# Fitting a minibinder to the helices and loops of a HEPN domain protein

A tryptophan on a loop is the most distinctive residue of this site on a HEPN domain-containing protein from the Terrabacteria group. Beside it lies a helical face that mixes hydrophobic side chains with acidic and other polar ones.

Target sequence: MNPLPEHWLRFAREDLRMAELAFEDEIYNQTCFHAHQAIEKALKACLEAEGKLPPRTHKIADLIARVRGLSLSDLEGKSLRMDRFDIPPRYPDALPGMLPEGWPGRAEALEALDRAREALRRVEALR

Starting minibinder, 63 residues: MSEREFKSPEERDDYYYRFARIYFKMLKSGLRLSPEERESLDESIRQLPPEQRERLAAEFADL

Computed backbone of the complex, before any changes:
Amino acid sequence: MNPLPEHWLRFAREDLRMAELAFEDEIYNQTCFHAHQAIEKALKACLEAEGKLPPRTHKIADLIARVRGLSLSDLEGKSLRMDRFDIPPRYPDALPGMLPEGWPGRAEALEALDRAREALRRVEALR
Amino acid sequence: MSEREFKSPEERDDYYYRFARIYFKMLKSGLRLSPEERESLDESIRQLPPEQRERLAAEFADL
Repeated sequence: MNPLPEHWLRFAREDLRMAELAFEDEIYNQTCFHAHQAIEKALKACLEAEGKLPPRTHKIADLIARVRGLSLSDLEGKSLRMDRFDIPPRYPDALPGMLPEGWPGRAEALEALDRAREALRRVEALR
Repeated sequence: MSEREFKSPEERDDYYYRFARIYFKMLKSGLRLSPEERESLDESIRQLPPEQRERLAAEFADL
């Protein structure tokens, strides 16, 4: 397996930090958006390390199905919940990280943040 | 419609203030913004009342 692409990991770490800052400031849709982005980028790092081109998809479930070098089975069911967030462009007037029923609350944001922390921890352990 | 609802202009202003504040905290920690993130920050700042822009400038004057 090739080394993990450092630029994808750097982007993933930055999104995780953004999610943490958003959670501290109680902006829960931004927490969910950046948590989703952190997971997406961490999985794209794994795909590139396996010699695969990162697909254009933003769905975590599609990325998990393609990654082979890491056990993510416990995240697959939970990744379907992550993909429920509306992930539009990163402009603030687009209100990313929303649920179909509206604003995510603290519980939804904490769950998303914990998922991103775990995913990045596992990917980082491959170094 | 319901997915973008702010209860008041004050709530919307508070949201964009806190959104901009997150990006300034990132810059203060030494992280760089992508061109897309920079544009989002600039748009958030443009939507703020002048007094809130001055608050951000004062808080992050060392950037």

All structures and binding changes described here come from computation, and none has been measured.

At the start, the binder's first helix lies across target Met18, Leu21, Asp25 and Ile27. Its N-terminal loop reaches the target's tryptophan, Trp103, and its second helix meets target Arg90 and Tyr91. Each candidate is made from the parent, the best design so far, and its mutations are carried forward only if it improves on that parent.

## The second helix and the target's long loop

E39Y is predicted to leave affinity about where the parent has it. In the binder's second helix, Glu39 hydrogen bonds to target Tyr91 and rests against its ring, whereas the tyrosine finds no lasting partner. The original contact appears dispensable.

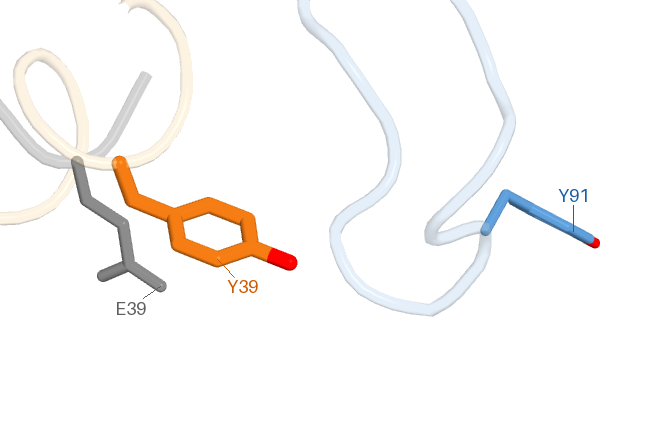
E39Y beside target Tyr91, with the old side chain in gray, the new one in orange and the target in blue. Each close-up shows one of several predicted models, with close polar atoms joined by dashes; some don't hold up in repeat predictions, and the text doesn't count them.

The candidate with E3P, R4I and F19L is computed to be on par with the parent. The pose shifts, and the binder's loop trades glancing contacts for Pro3 against target Tyr91 and Ile4 against target Met98. In the first helix, Leu19 meets target Gln30 as Phe19 does. Together, these changes bring no net benefit.

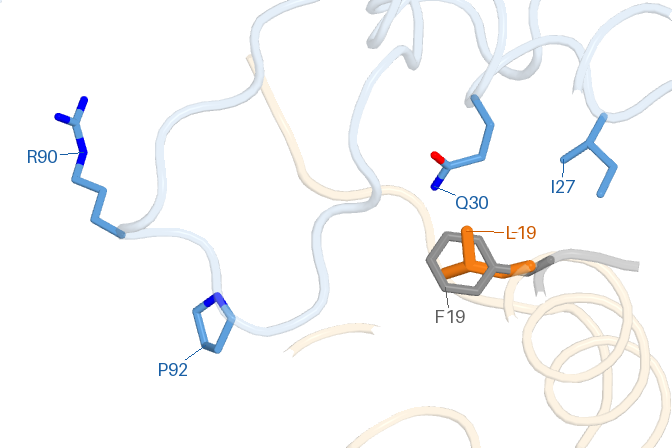
F19L with target Ile27, Gln30, Arg90 and Pro92.

Built into the parent, E37G preserves predicted binding. Binder Glu37, in the second helix, sits near the like charge of target Asp15, and glycine makes no stable contact. Any relief from repulsion may be small, or offset by glycine's poor fit to a helix.

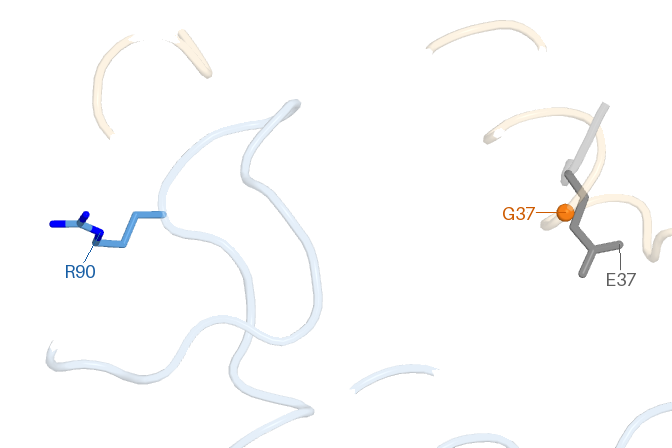
E37G with target Arg90.

## The acidic end of a target helix

R21L is predicted to reduce affinity relative to the parent. Arg21, on the binder's first helix, forms a salt bridge with target Asp25. Leucine cannot pair with a carboxylate, which plausibly explains the loss, although the candidate cannot be placed reliably on the target.

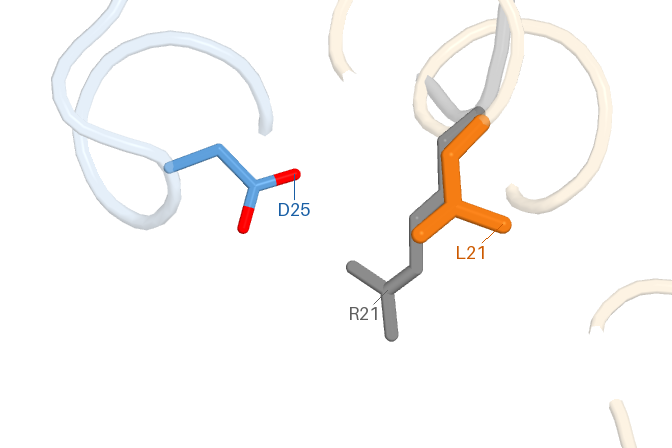
R21L with target Asp25.

With R18Q, the binder is expected to hold more loosely than the parent. One helical turn before position 21, Arg18 hydrogen bonds to the backbone of target Asp25 and lies against target Ile27. The shorter, neutral glutamine may be unable to do both, but its modelled complex is too uncertain to tell.

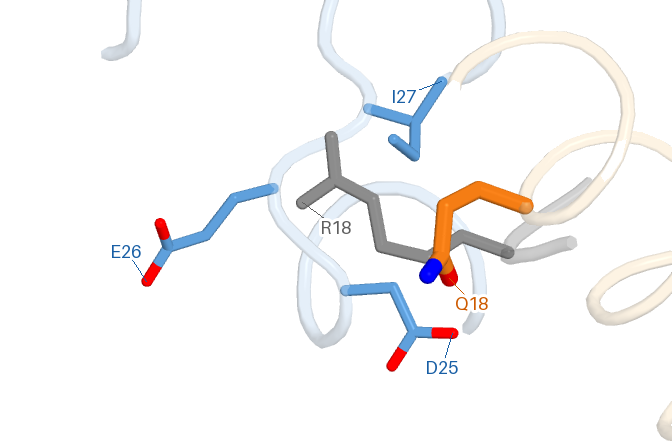
R18Q with target Asp25, Glu26 and Ile27.

## The loop between the binder's helices

Introduced into the parent, S34Y greatly tightens predicted binding, and this candidate becomes the parent. Binder Ser34 has no consistent partner. Tyrosine reaches from the loop to pack against target Phe33, His34 and Gln37, and hydrogen bonds to target Asp15, Gln37 and Lys41. A ring tipped with a hydroxyl seems well matched to this partly aromatic, partly polar patch. The pose also moves, taking binder Phe6 off target Leu95 and Trp103.

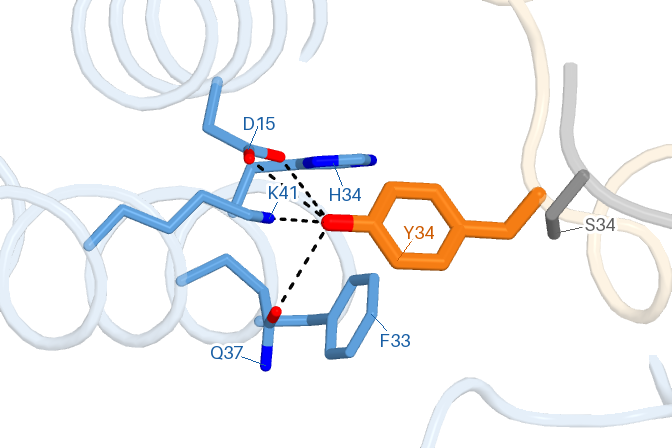
S34Y with target Asp15, Phe33, His34, Gln37 and Lys41, the old binder overlaid on the new pose.

## The contact face of the first helix

R18K is predicted to lower affinity compared with this parent. Binder Arg18 now hydrogen bonds to the backbones of target Asp25 and Glu26 while touching Ile27, and lysine holds none of these contacts. Binder Tyr15 also leaves target Pro92. In this setting, positive charge alone seems a poor substitute for arginine's branched hydrogen bond donor.

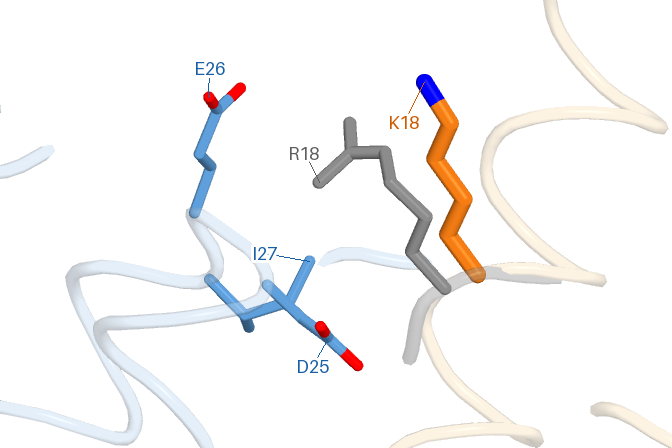
R18K with target Asp25, Glu26 and Ile27.

The R18M candidate is modelled as a looser binder than the parent. Methionine keeps the packing against target Ile27 but cannot donate hydrogen bonds to the target backbone. This suggests that the parent uses arginine's polar tip as well as its hydrocarbon stem.

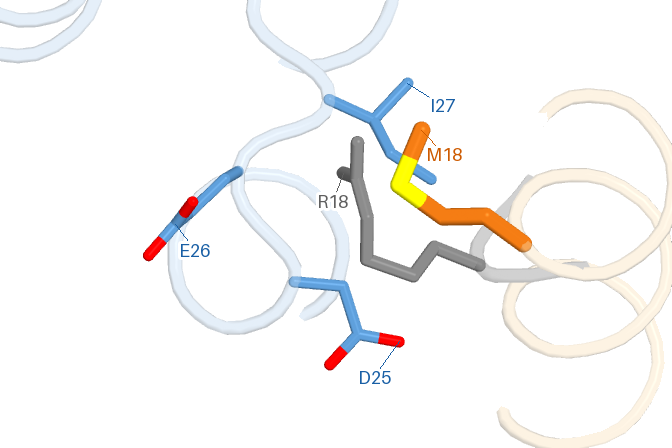
R18M with target Asp25, Glu26 and Ile27.

Placed in the parent, M26V sharply weakens computed binding. Both side chains touch target Met18, so that contact does not explain the size of the drop. Elsewhere, binder Tyr15 exchanges target Pro92 for Trp103. Short, beta-branched valine may fill the space less well or unsettle the first helix.

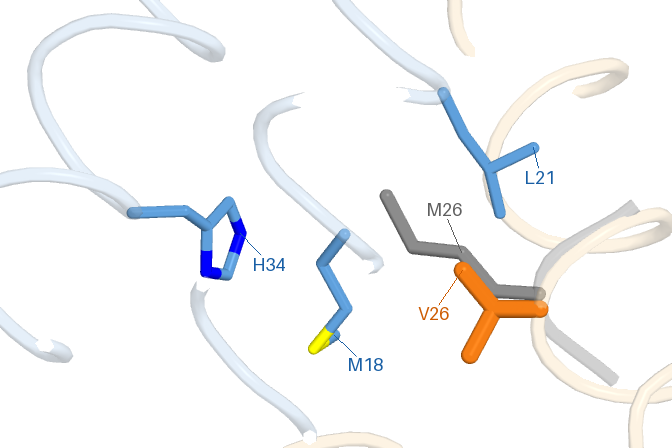
M26V with target Met18, Leu21 and His34.

E5Y, R18K and R32S together are predicted to reduce affinity greatly. Binder Tyr5 reaches target Met98 and Trp103, where Glu5 has no lasting contact. Lys18 stays on target Ile27 and swaps arginine's hydrogen bonds to the backbone for a salt bridge with target Glu26. Binder position 32 only grazes target Met18 either way. R18K is unfavorable alone in this parent, but the further loss cannot be assigned to one mutation.

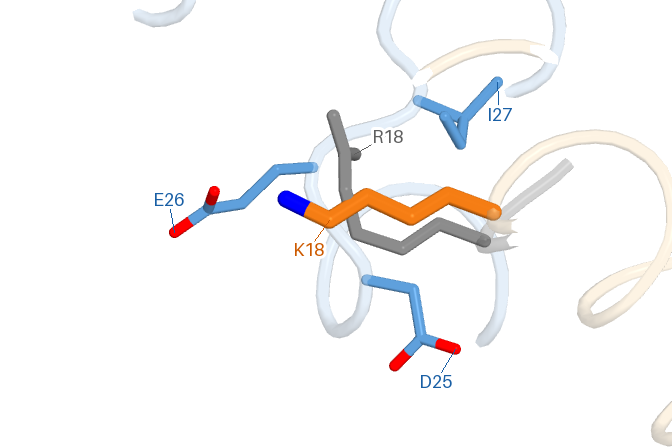
R18K, one of this candidate's mutations, with target Asp25, Glu26 and Ile27.

With I22A, the binder is expected to hold more tightly, and the mutation joins S34Y in the parent. Binder Ile22 contacts target Ala22, Asp25, Ile27 and Gln30. The alanine rests against target Asp25 and hydrogen bonds to it through the binder's backbone. Binder Met26 gains contact with target Leu21, although binder Tyr34 loses its bond to target Asp15. A smaller side chain may let the helix settle closer.

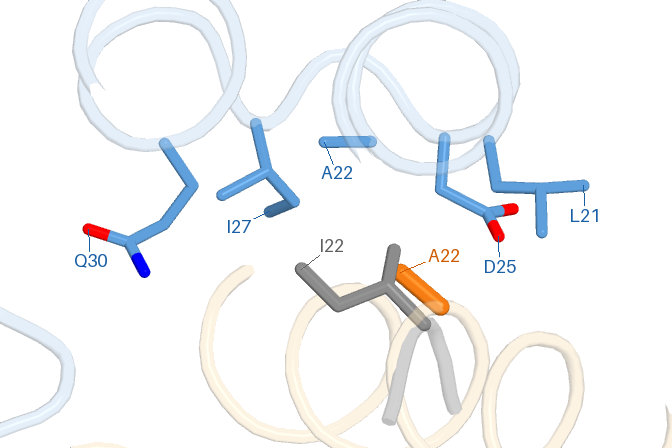
I22A with target Leu21, Ala22, Asp25, Ile27 and Gln30.

## From the rim to the central helix

Added to the parent, S2W, R4N and E43Y leave modelled binding about the same. In the binder's loop, Trp2 gives up serine's contacts with target Leu95 and Met98, while Asn4 stays on target Trp103 but loses a backbone hydrogen bond with target Asp93. In the second helix, Tyr43 adds target Tyr91 to the existing Pro92 contact. Gains and losses may cancel.

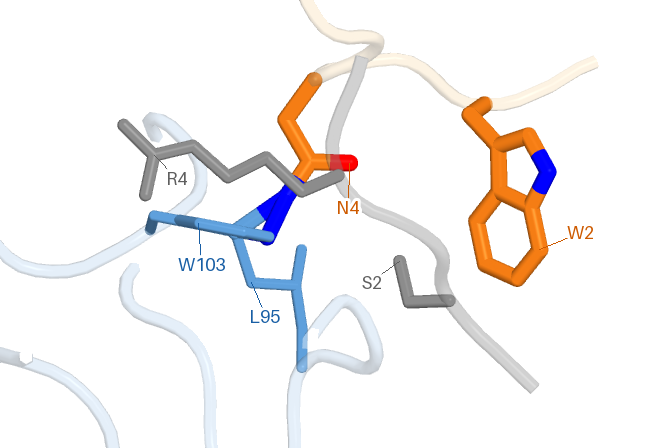
S2W and R4N with target Leu95 and Trp103, the old binder overlaid on the new pose.

Y16F, F19Y and S29P are predicted to cut affinity far below the parent's. Lacking a hydroxyl, binder Phe16 loses the hydrogen bond to target Asp93, along with packing there and on Pro92. In the shifted pose, binder Tyr19 keeps target Gln30 but not Ile27 or Pro92. Proline removes a faint contact with target Leu21 and may distort the end of the first helix. Any of the three could contribute.

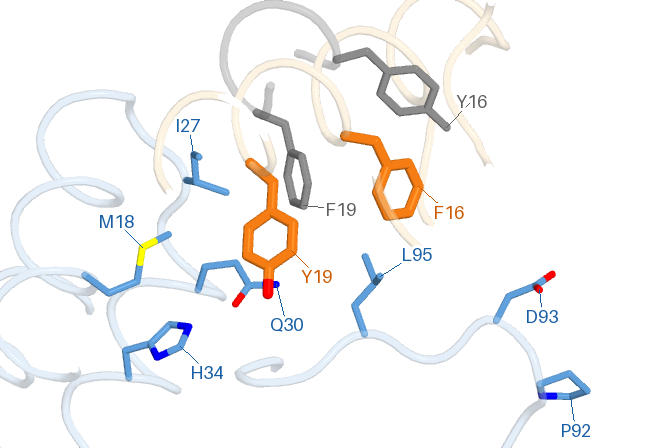
F19Y and Y16F with target residues including Ile27, Gln30, Pro92, Asp93 and Leu95.

The candidate carrying E3Q, K25Y and S29L is computed to bind far more loosely, and has no dependable pose. In the parent, binder Glu3 sits near the like-charged target Asp93, binder Ser29 brushes target Leu21, and binder Lys25 lies on that leucine while forming salt bridges with target Glu24 and Asp25. Losing those bridges is a plausible cause, though K25Y is not tested alone.

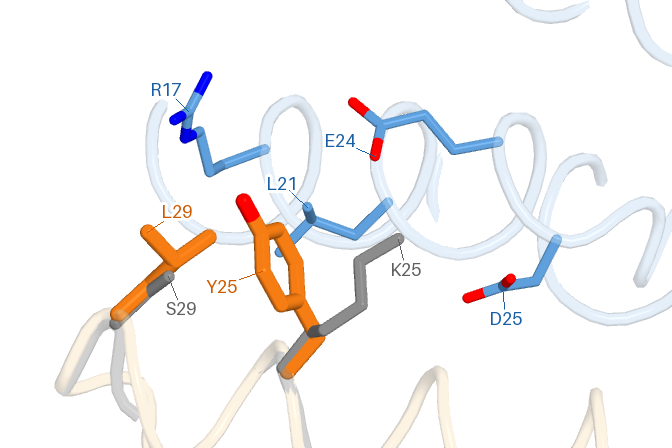
K25Y and S29L with target Arg17, Leu21, Glu24 and Asp25, the candidate overlaid on the parent's pose.

Combined in the parent, F19Y, Y23L and L31A greatly loosen predicted binding. The pose shifts, and binder Tyr19 trades target Ile27 and Pro92 for Met18. Leu23 also meets target Met18, giving up tyrosine's hydrogen bond to target Gln30. Binder Leu31 covers target Glu14, Arg17 and Met18, whereas alanine scarcely reaches Glu14. Both lost packing and lost hydrogen bonding may matter.

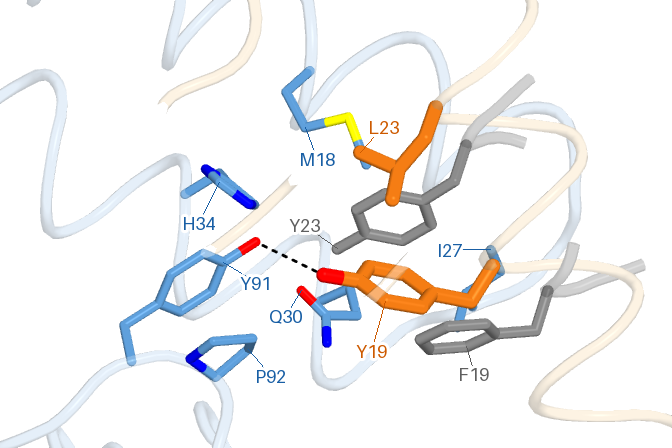
F19Y and Y23L with target Met18, Ile27, Gln30, His34, Tyr91 and Pro92.

## The binder's loops at either end of the site

M1S is predicted to preserve the parent's affinity. The binder's terminal methionine touches target Ala94, while serine has no settled contact. That packing appears to contribute little.

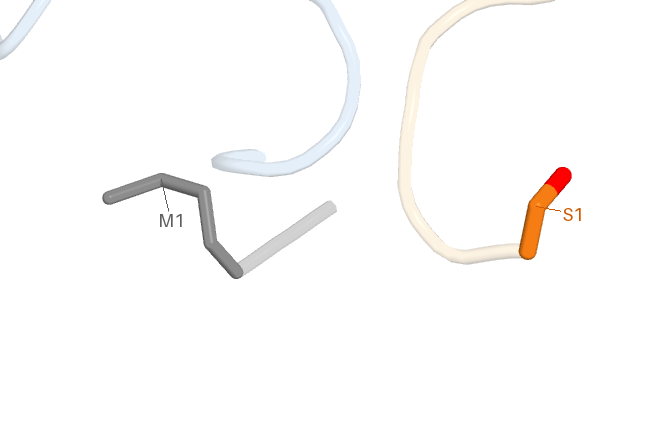
M1S, with the old binder overlaid on the new pose and no target residue near enough to draw.

With M1S, E5Y and R18K, the binder is modelled as tighter than the parent, and all three are carried forward. The pose shifts, and binder Tyr5, replacing an unengaged glutamate, nestles among target Ala94, Leu95, Met98 and Trp103. It hydrogen bonds to the backbone of Leu95 and, through its own backbone, to Trp103. Binder Ser1 just skims target Asp93, and Lys18 retains only target Ile27.

An aromatic ring on this hydrophobic loop is an appealing explanation, but E5Y is never isolated. E5Y and R18K also appear in the much weaker candidate that has R32S and still carries Ile22, so their effect seems to depend on context.

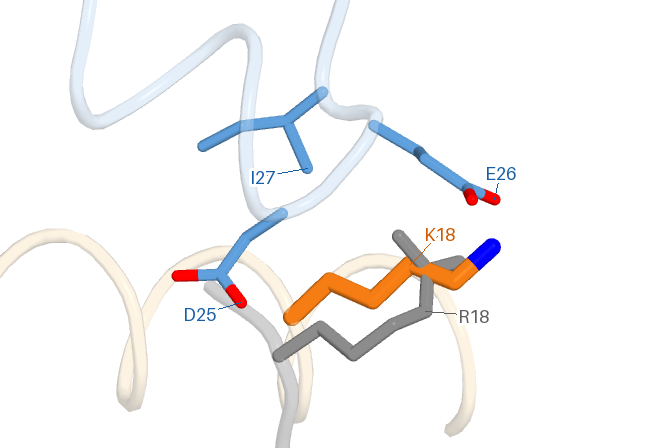
R18K in this candidate, with target Asp25, Glu26 and Ile27.

Engineered into the parent, L31N strongly weakens predicted binding. Leu31, in the binder's connecting loop, lies against target Glu14, Arg17 and Met18, while asparagine only brushes the first two. Binder Ala22 and Tyr23 also lose their hydrogen bonds to target Asp25 and Gln30. As the Ala31 candidate also suggests, this patch probably needs hydrophobic bulk against the methionine and the stems of its charged neighbors.

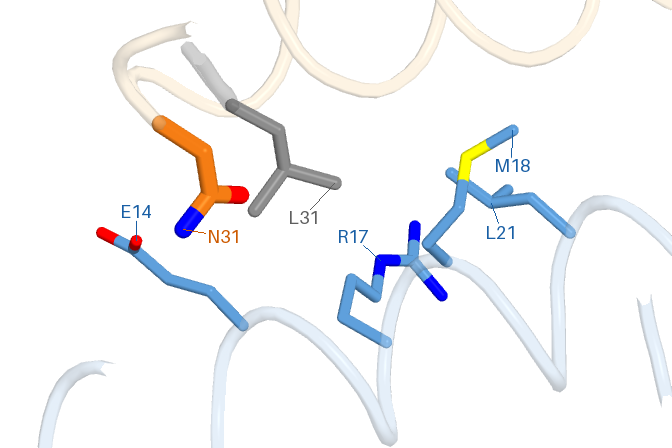
L31N with target Glu14, Arg17, Met18 and Leu21.

## The interface as a whole

The best design carries M1S, E5Y, R18K, I22A and S34Y. It is predicted to bind far better than the start, and its interface is modelled with confidence.

Final sequence: SSERYFKSPEERDDYYYKFARAYFKMLKSGLRLYPEERESLDESIRQLPPEQRERLAAEFADL

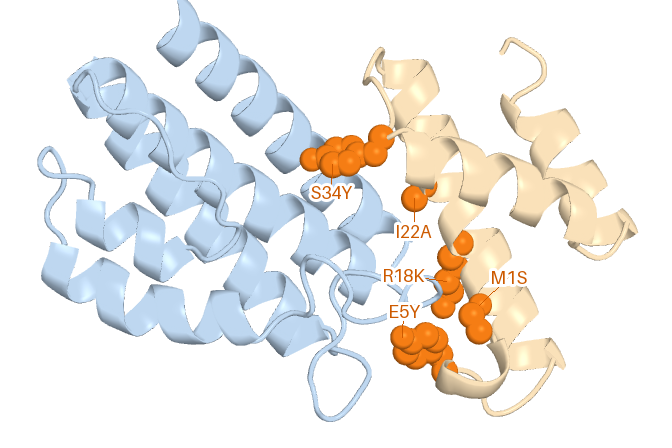
The final complex, with the target in pale blue, the binder in pale orange and side chains that differ from the start as orange spheres.

The predictions favor a helix laid across target Met18, Leu21 and Ile27, with an anchoring loop at each end. The clearest gain comes from tyrosine at binder position 34, its ring against target Phe33 and His34 and its hydroxyl bonded to Asp15 and Lys41. Nearby, they favor leucine at binder position 31 and methionine at 26. At the other end, binder Tyr5, Phe6 and Tyr15 gather around target Trp103, though their separate contributions are untested.

Along the helix, the predictions favor a small residue at binder position 22 and positive side chains facing the target's acidic Glu24 and Asp25: Arg21 and, less certainly, Lys25. Arginine at binder position 18 outperforms every single replacement tried, although lysine is accommodated in the final combination. Binder Phe19 and Tyr23 cover target Ile27 and Gln30, with support only from combined mutations. Binder positions 1, 37 and 39 tolerate the changes tried.

The changes to avoid, on these predictions, are a small or polar residue at binder position 31, valine at 26, and removal of the positive charges that pair with target Asp25.